# Shaping a minibinder for LuxR

The target is the transcriptional activator protein LuxR from Acetobacteraceae.

Target sequence: MRQASEIDELNQSFRTLVARLGPFAHAVGIIHKTRLGERYLVDTTYPKQWQEHYVRNNYQKIDPVIDPVNHGLTPYDWKQVYIRNADQRKIMNEFRDISFQTGHAIPFYLTPSMLLLVSVASPEKEIDFRTKALLQLIVGQYHTRYCQLAKLLRHDDRPLVTEREQECLLWVAQGKDTTETGSILSISDNTVKHHLKNVMQKLGCHNRVQAVVRAIQLGLIHP

Starting binder sequence: MSDDDGPPEVLAARILEAVGPELGNFEIIRRVYRLPARRRRDVATAAAERLFEALGPSGLPEEEKAGLRDAFVANVYDPGDLLSLHDALQ

Predicted starting complex, target first:
Amino acid sequence: MRQASEIDELNQSFRTLVARLGPFAHAVGIIHKTRLGERYLVDTTYPKQWQEHYVRNNYQKIDPVIDPVNHGLTPYDWKQVYIRNADQRKIMNEFRDISFQTGHAIPFYLTPSMLLLVSVASPEKEIDFRTKALLQLIVGQYHTRYCQLAKLLRHDDRPLVTEREQECLLWVAQGKDTTETGSILSISDNTVKHHLKNVMQKLGCHNRVQAVVRAIQLGLIHP
Amino acid sequence: MSDDDGPPEVLAARILEAVGPELGNFEIIRRVYRLPARRRRDVATAAAERLFEALGPSGLPEEEKAGLRDAFVANVYDPGDLLSLHDALQ
Repeated sequence: MRQASEIDELNQSFRTLVARLGPFAHAVGIIHKTRLGERYLVDTTYPKQWQEHYVRNNYQKIDPVIDPVNHGLTPYDWKQVYIRNADQRKIMNEFRDISFQTGHAIPFYLTPSMLLLVSVASPEKEIDFRTKALLQLIVGQYHTRYCQLAKLLRHDDRPLVTEREQECLLWVAQGKDTTETGSILSISDNTVKHHLKNVMQKLGCHNRVQAVVRAIQLGLIHP
Repeated sequence: MSDDDGPPEVLAARILEAVGPELGNFEIIRRVYRLPARRRRDVATAAAERLFEALGPSGLPEEEKAGLRDAFVANVYDPGDLLSLHDALQ
């Protein structure tokens, strides 16, 4: 309730900042990192008619712009997006029909499996690099404030992976099984399995090897 | 001179020079993140100051620019942004 009102105020602030940088439209969404089409719209300044058309045609499931997996999870221009088929080309043609010639998309993680994605659309054929840099800064600020309001960030006093979870990962990274790890840590085999399951869920992984690799990549453990 | 031990403004200047004139702030973040954790805050702060100097007038009020500098530093330091730096570790 209060948090919903504060998010509306944040969205209005963000609209104001983006508008100072140019005649942009934008959308702020939450999307699944690896599955195109799993999306929650937070806010947008696209025309209402476009929004209705987009939803009616289920474009969130196929829109190539909102799939950051194709582009390495870093900021990208719409012209860098791979168009796989005619349906995707049609969406991009329809954006141009409503005066959006190009755009810039800026992803940030909310959770290991979910992204906050801001896509900014421009009526001009390109967006100046200084403007892109400022947009990225503004989205970074938005992301930080959004996470604080939505309580998605585990702040300094609650890390993504607990100390016990790190300990289990470290021994698994050294080739120990759950029984061996439990013996080392003086906890049961079932307790180790529980910790590893929690880590796999937190990191969006399906097995322990993947979880170890991901944790090393994220700086959560140092074997 | 060791890259890890120099004054933070010197390291920040080297990072912005390496990133180039387009001022890719995600590239700046990646380079600062590769530093030892103890150096990240000081170098990120210096890099943010140099970035805003290089961007020049923006039409944004000074209060908003200060908030953007703080958010930039937080993005290097805060684990919530670590996953968007994923490519820098690969």

Every structure and binding outcome here comes from computation, with nothing measured.

## Around the target's Q136, L137 and Q141

Do the binder mutations E22M and L51M improve binding, or are they a liability? Together they are predicted to be a serious liability. In the starting binder, loop residue E22 grazes target F129, while L51 in helix 3 rests against target L137. With both methionines, the candidate has no dependable placement on the target. Disturbing the leucine pairing may be the cause, but neither mutation is tested alone.

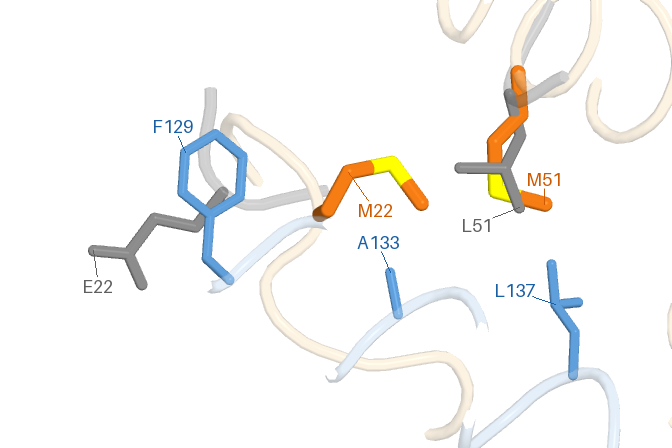
E22M and L51M beside target F129, A133 and L137, with old side chains gray, new ones orange and target residues blue. In every panel, a dashed line is a polar contact in that particular model; the text follows the consensus of the predictions, so the two can differ.

How is predicted binding affected by P79N? Very negatively. P79, in binder helix 4, has no consistent target contact, yet the asparagine candidate cannot be placed reliably. The contacts do not explain this, and the starting design remains the incumbent, the best so far.

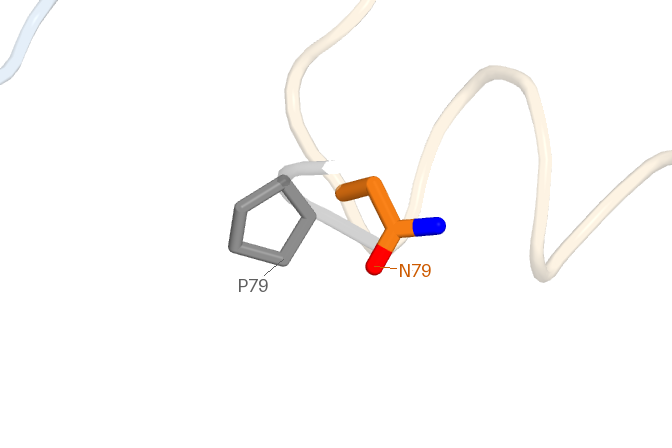
P79N in the binder.

Should G67L go into the affinity-maturation round? No; it is predicted to undermine binding severely. G67 in binder helix 4 only brushes target Q141, and with leucine no convincing complex forms. There may be too little room for a bulky side chain.

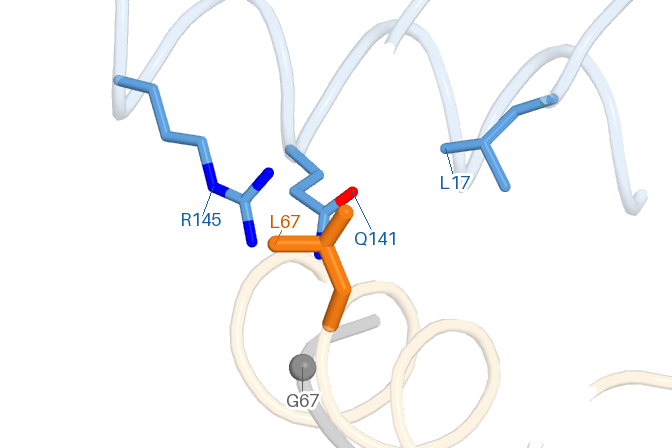
G67L with target L17, Q141 and R145.

After G24N, does the binder attach better than before? Yes, it is predicted to attach better. The binder's loop glycine has no regular partner, whereas asparagine lightly meets target T74, P75 and Q136. The binder also shifts, bringing its Y33 against target G219. The added contacts or a less flexible loop could account for the gain. This candidate becomes the incumbent.

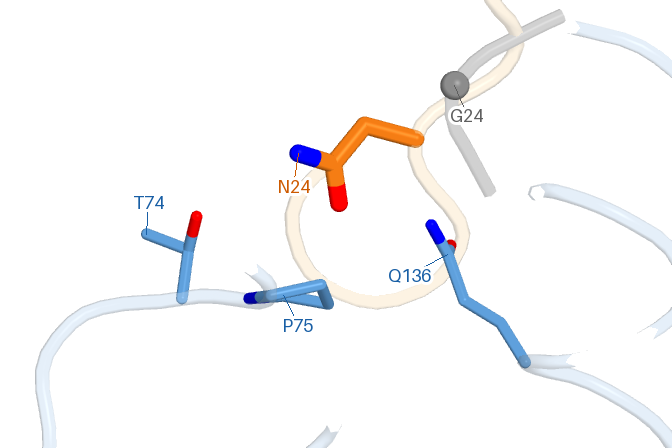
G24N with target T74, P75 and Q136.

Is the L51R candidate worse at binding than the incumbent? Yes, it is predicted to be far worse. Binder L51 lies against target L137, and arginine leaves the binder without a reliable position. A charged group probably suits this hydrophobic patch poorly.

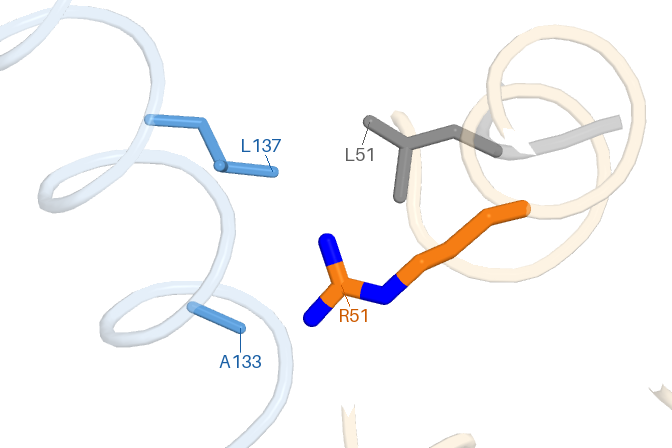
L51R with target A133 and L137.

## The binder's helices and connecting loops

Does S84Y improve binding, or is it a liability? Neither; it is roughly neutral in the prediction. In the incumbent, S84 of helix 4 has no lasting target contact. Tyrosine reaches target Y109, but the binder moves and its Y33 leaves target G219. These changes may cancel, and serine stays.

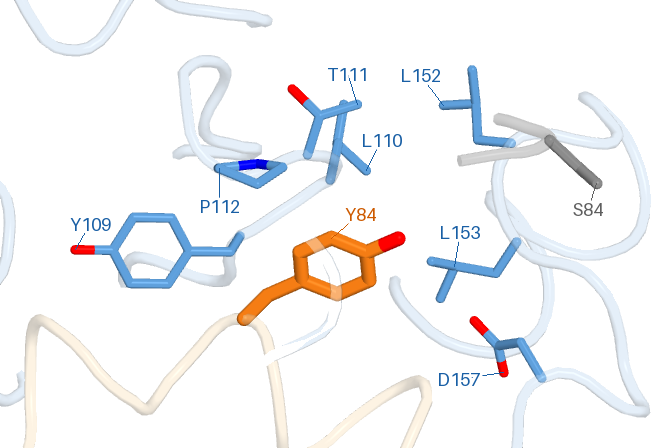
S84Y with target Y109, L110, T111 and P112.

How is predicted binding affected by L60F? It isn't, really. Binder loop residue L60 leans on target R20, while phenylalanine also reaches target L17, L21 and I138. As the pose shifts, binder L55 gains target A133, binder E64 trades target L17 for a salt bridge with target R20, and binder Y33 loses target G219. Broader contact brings no clear advantage, so leucine is kept.

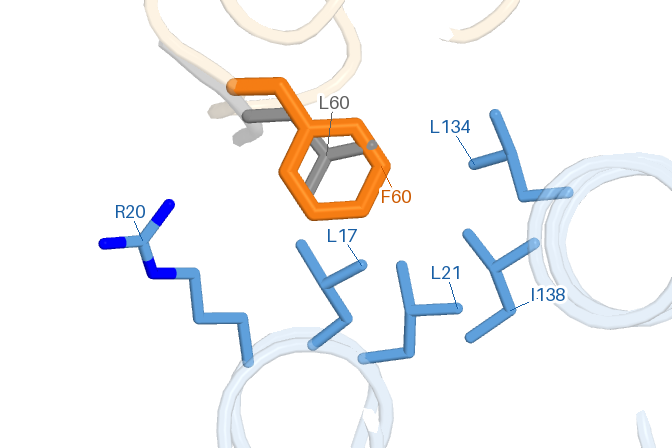
L60F with target L17, R20, L21 and I138.

Should P36S and A71V go into the affinity-maturation round? No; the pair is expected to undermine binding badly. Binder loop residue P36 has no steady partner, while A71 in helix 4 sits against target Q141. The candidate yields no trustworthy complex. Branched valine may crowd the contact or suit the helix less well, though losing the proline could also matter.

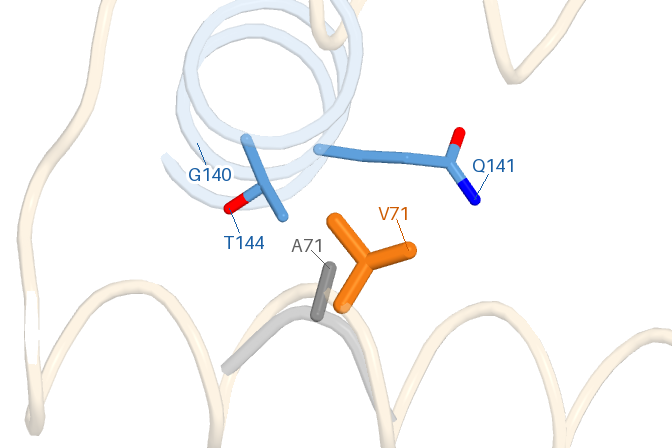
A71V with target G140, Q141 and T144.

After Y33G and L55N, does the binder attach better than before? No, it is predicted to attach far less well. Y33 in binder helix 2 touches target G219, and L55 in helix 3 nestles against target R130 and L134. With both replaced, the binder's placement is uncertain. Each mutation removes hydrophobic surface and may weaken a helix, so the blame cannot be assigned to either.

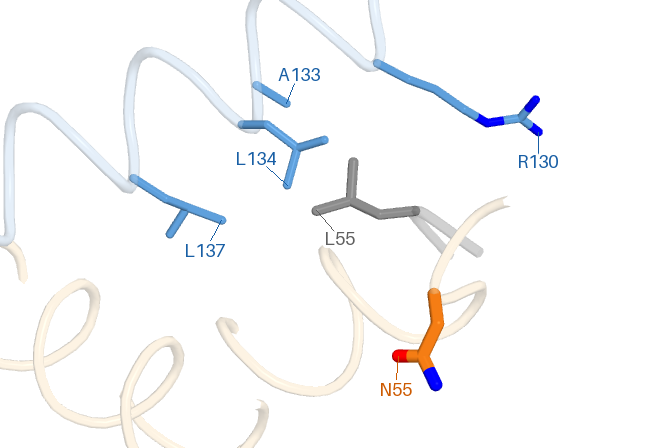
L55N with target R130, A133, L134 and L137.

## The target strand at F108 and Y109

Is the P79N candidate, now carrying G24N, worse at binding than the incumbent? No, it is predicted to be far better. Where proline has no stable contact, binder N79 lies against target F108 and Y109 and hydrogen-bonds to the latter's backbone. The pose shifts: binder L55 gains target A133, binder N75 gains target F108, and binder Y33 leaves target G219. Binder N25 moves a hydrogen bond from the backbone of target L137 to that of A133.

The same mutation fares very badly in the starting design, which differs only at position 24. Perhaps N24 favors a pose in which helix 4, relieved of its proline, can engage the strand. The new incumbent carries both mutations.

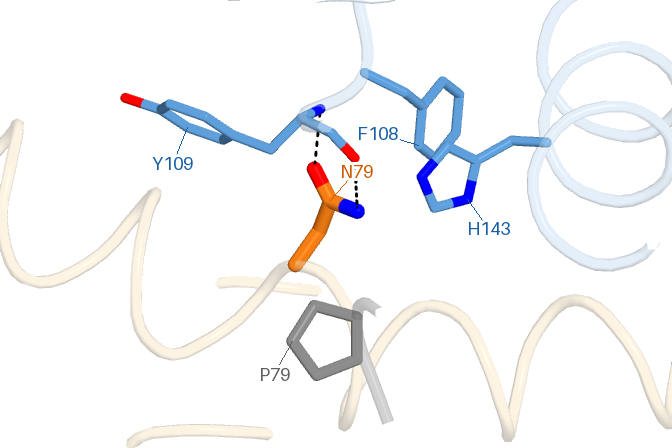
P79N with target F108, Y109 and H143.

Do N79I and L82Y improve binding, or are they a liability? They improve predicted binding. Binder I79 keeps target F108 and Y109 as neighbors but gives up the hydrogen bond. Further along helix 4, Y82 meets target Y109 and P112, as leucine does. The hydrogen bond from binder N25 returns from target A133 to L137. Isoleucine and tyrosine may fit this ring-rich surface better, though their contributions cannot be separated. Both enter the incumbent.

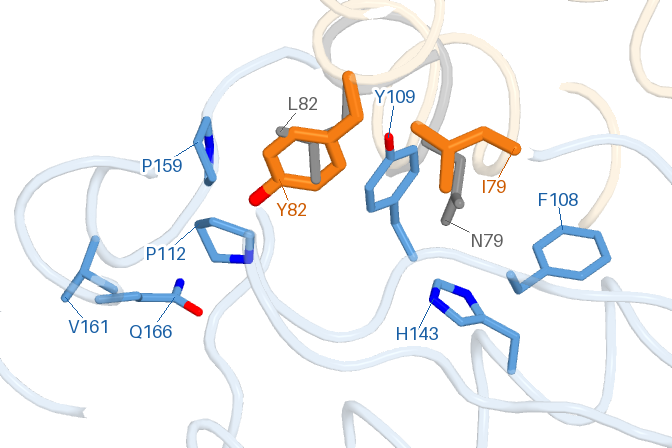
N79I and L82Y with target F108, Y109 and P112.

## The target helix from Q136 to T144, and the P112 loop

How is predicted binding affected by F72V? Very negatively. F72 in binder helix 4 presses on target L137, and the valine candidate finds no credible pose. Valine is probably too short to fill the space the ring occupies.

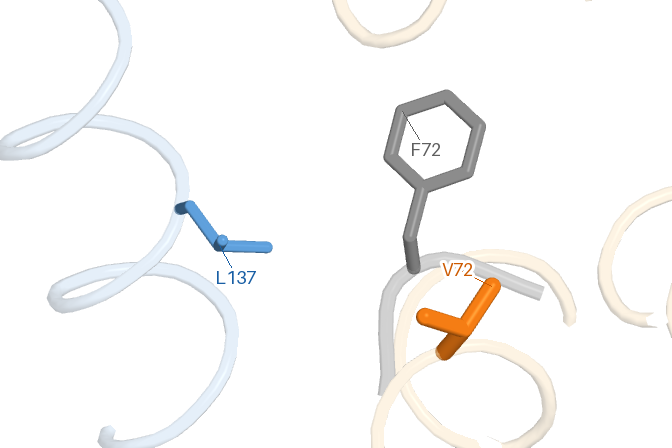
F72V with target L137.

Should N25E go into the affinity-maturation round? No; it sharply undermines computed binding. At this site in binder helix 2, both residues contact target Q136 and L137 and hydrogen-bond to them. Elsewhere, binder F26 gains target L73, binder L60 loses target L21, and binder N75 exchanges packing against target G140 for a hydrogen bond to target H143. These changes do not readily explain so large a drop. One possibility is the cost of partly burying a negative charge.

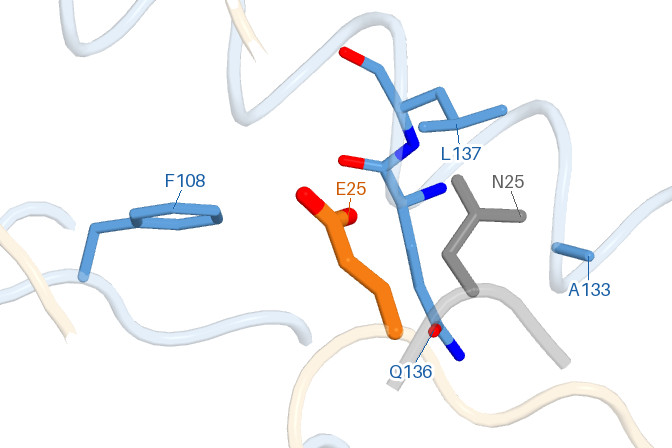
N25E with target F108, A133, Q136 and L137.

After A71L, does the binder attach better than before? No, it is expected to attach much less well. Leucine retains alanine's contact with target Q141 and adds T144, but the binder is displaced. Its N25 loses the hydrogen bond to target L137, its L55 leaves target A133, and its S58 leaves target L134. The larger side chain may wedge the surfaces apart, which would also fit the candidate containing A71V.

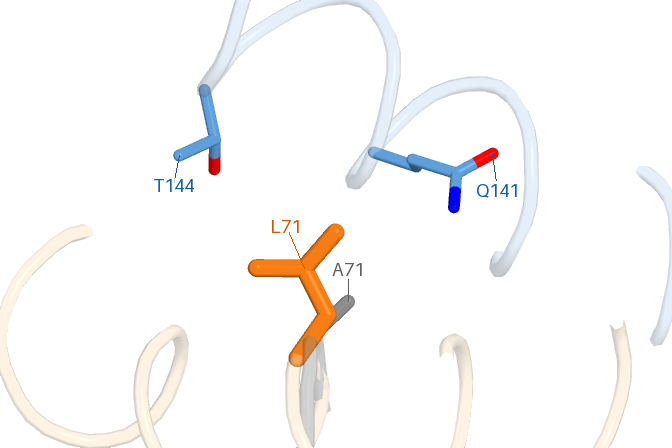
A71L with target Q141 and T144.

Is the Y82S candidate worse at binding than the incumbent? Yes, it is predicted to be worse. Binder Y82 spans target Y109 and P112, whereas serine reaches only Y109. Binder F26 gains target L73, but binder L55 and N75 lose target A133 and F108, respectively. A large side chain seems useful here, and tyrosine stays.

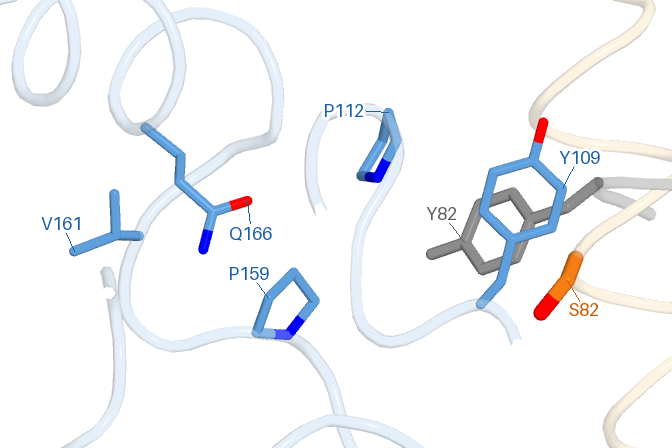
Y82S with target Y109, P112 and P159.

## The whole interface

The best design carries G24N, P79I and L82Y relative to the start, and is predicted to bind far better than it.

Final binder sequence: MSDDDGPPEVLAARILEAVGPELNNFEIIRRVYRLPARRRRDVATAAAERLFEALGPSGLPEEEKAGLRDAFVANVYDIGDYLSLHDALQ

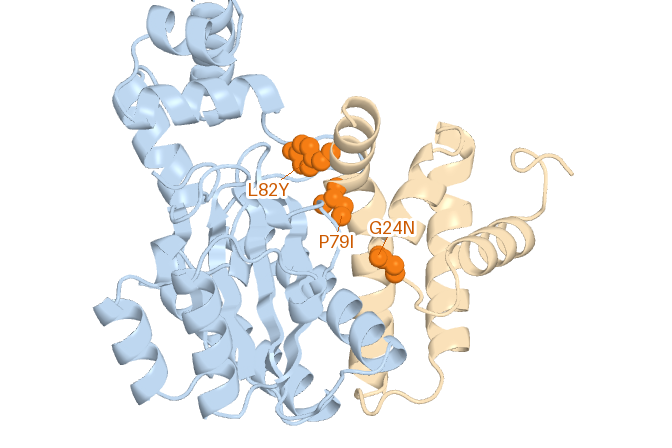
The final complex, with the target pale blue, the binder pale orange and side chains that differ from the start as orange spheres.

What does this target want from a binder? The predictions favor hydrophobic cover for its helix, with binder L51 and F72 on target L137 and binder L55 on target R130, A133 and L134. They also favor substantial side chains along its strand and adjoining loop: binder I79 on target F108 and Y109, and binder Y82 on target Y109 and P112. Binder F26, never varied, covers target I106 to F108.

Neutral amides supply hydrogen bonds, from binder N24 to target T74, binder N25 to the backbone of target L137, and the untested binder N75 to target G140 and T144. Replacing binder P79 helps only in candidates that already have N24.

On the binder, the predictions argue against arginine at 51, glutamate at 25, added bulk at 67 or 71, and small side chains at 72 or 82.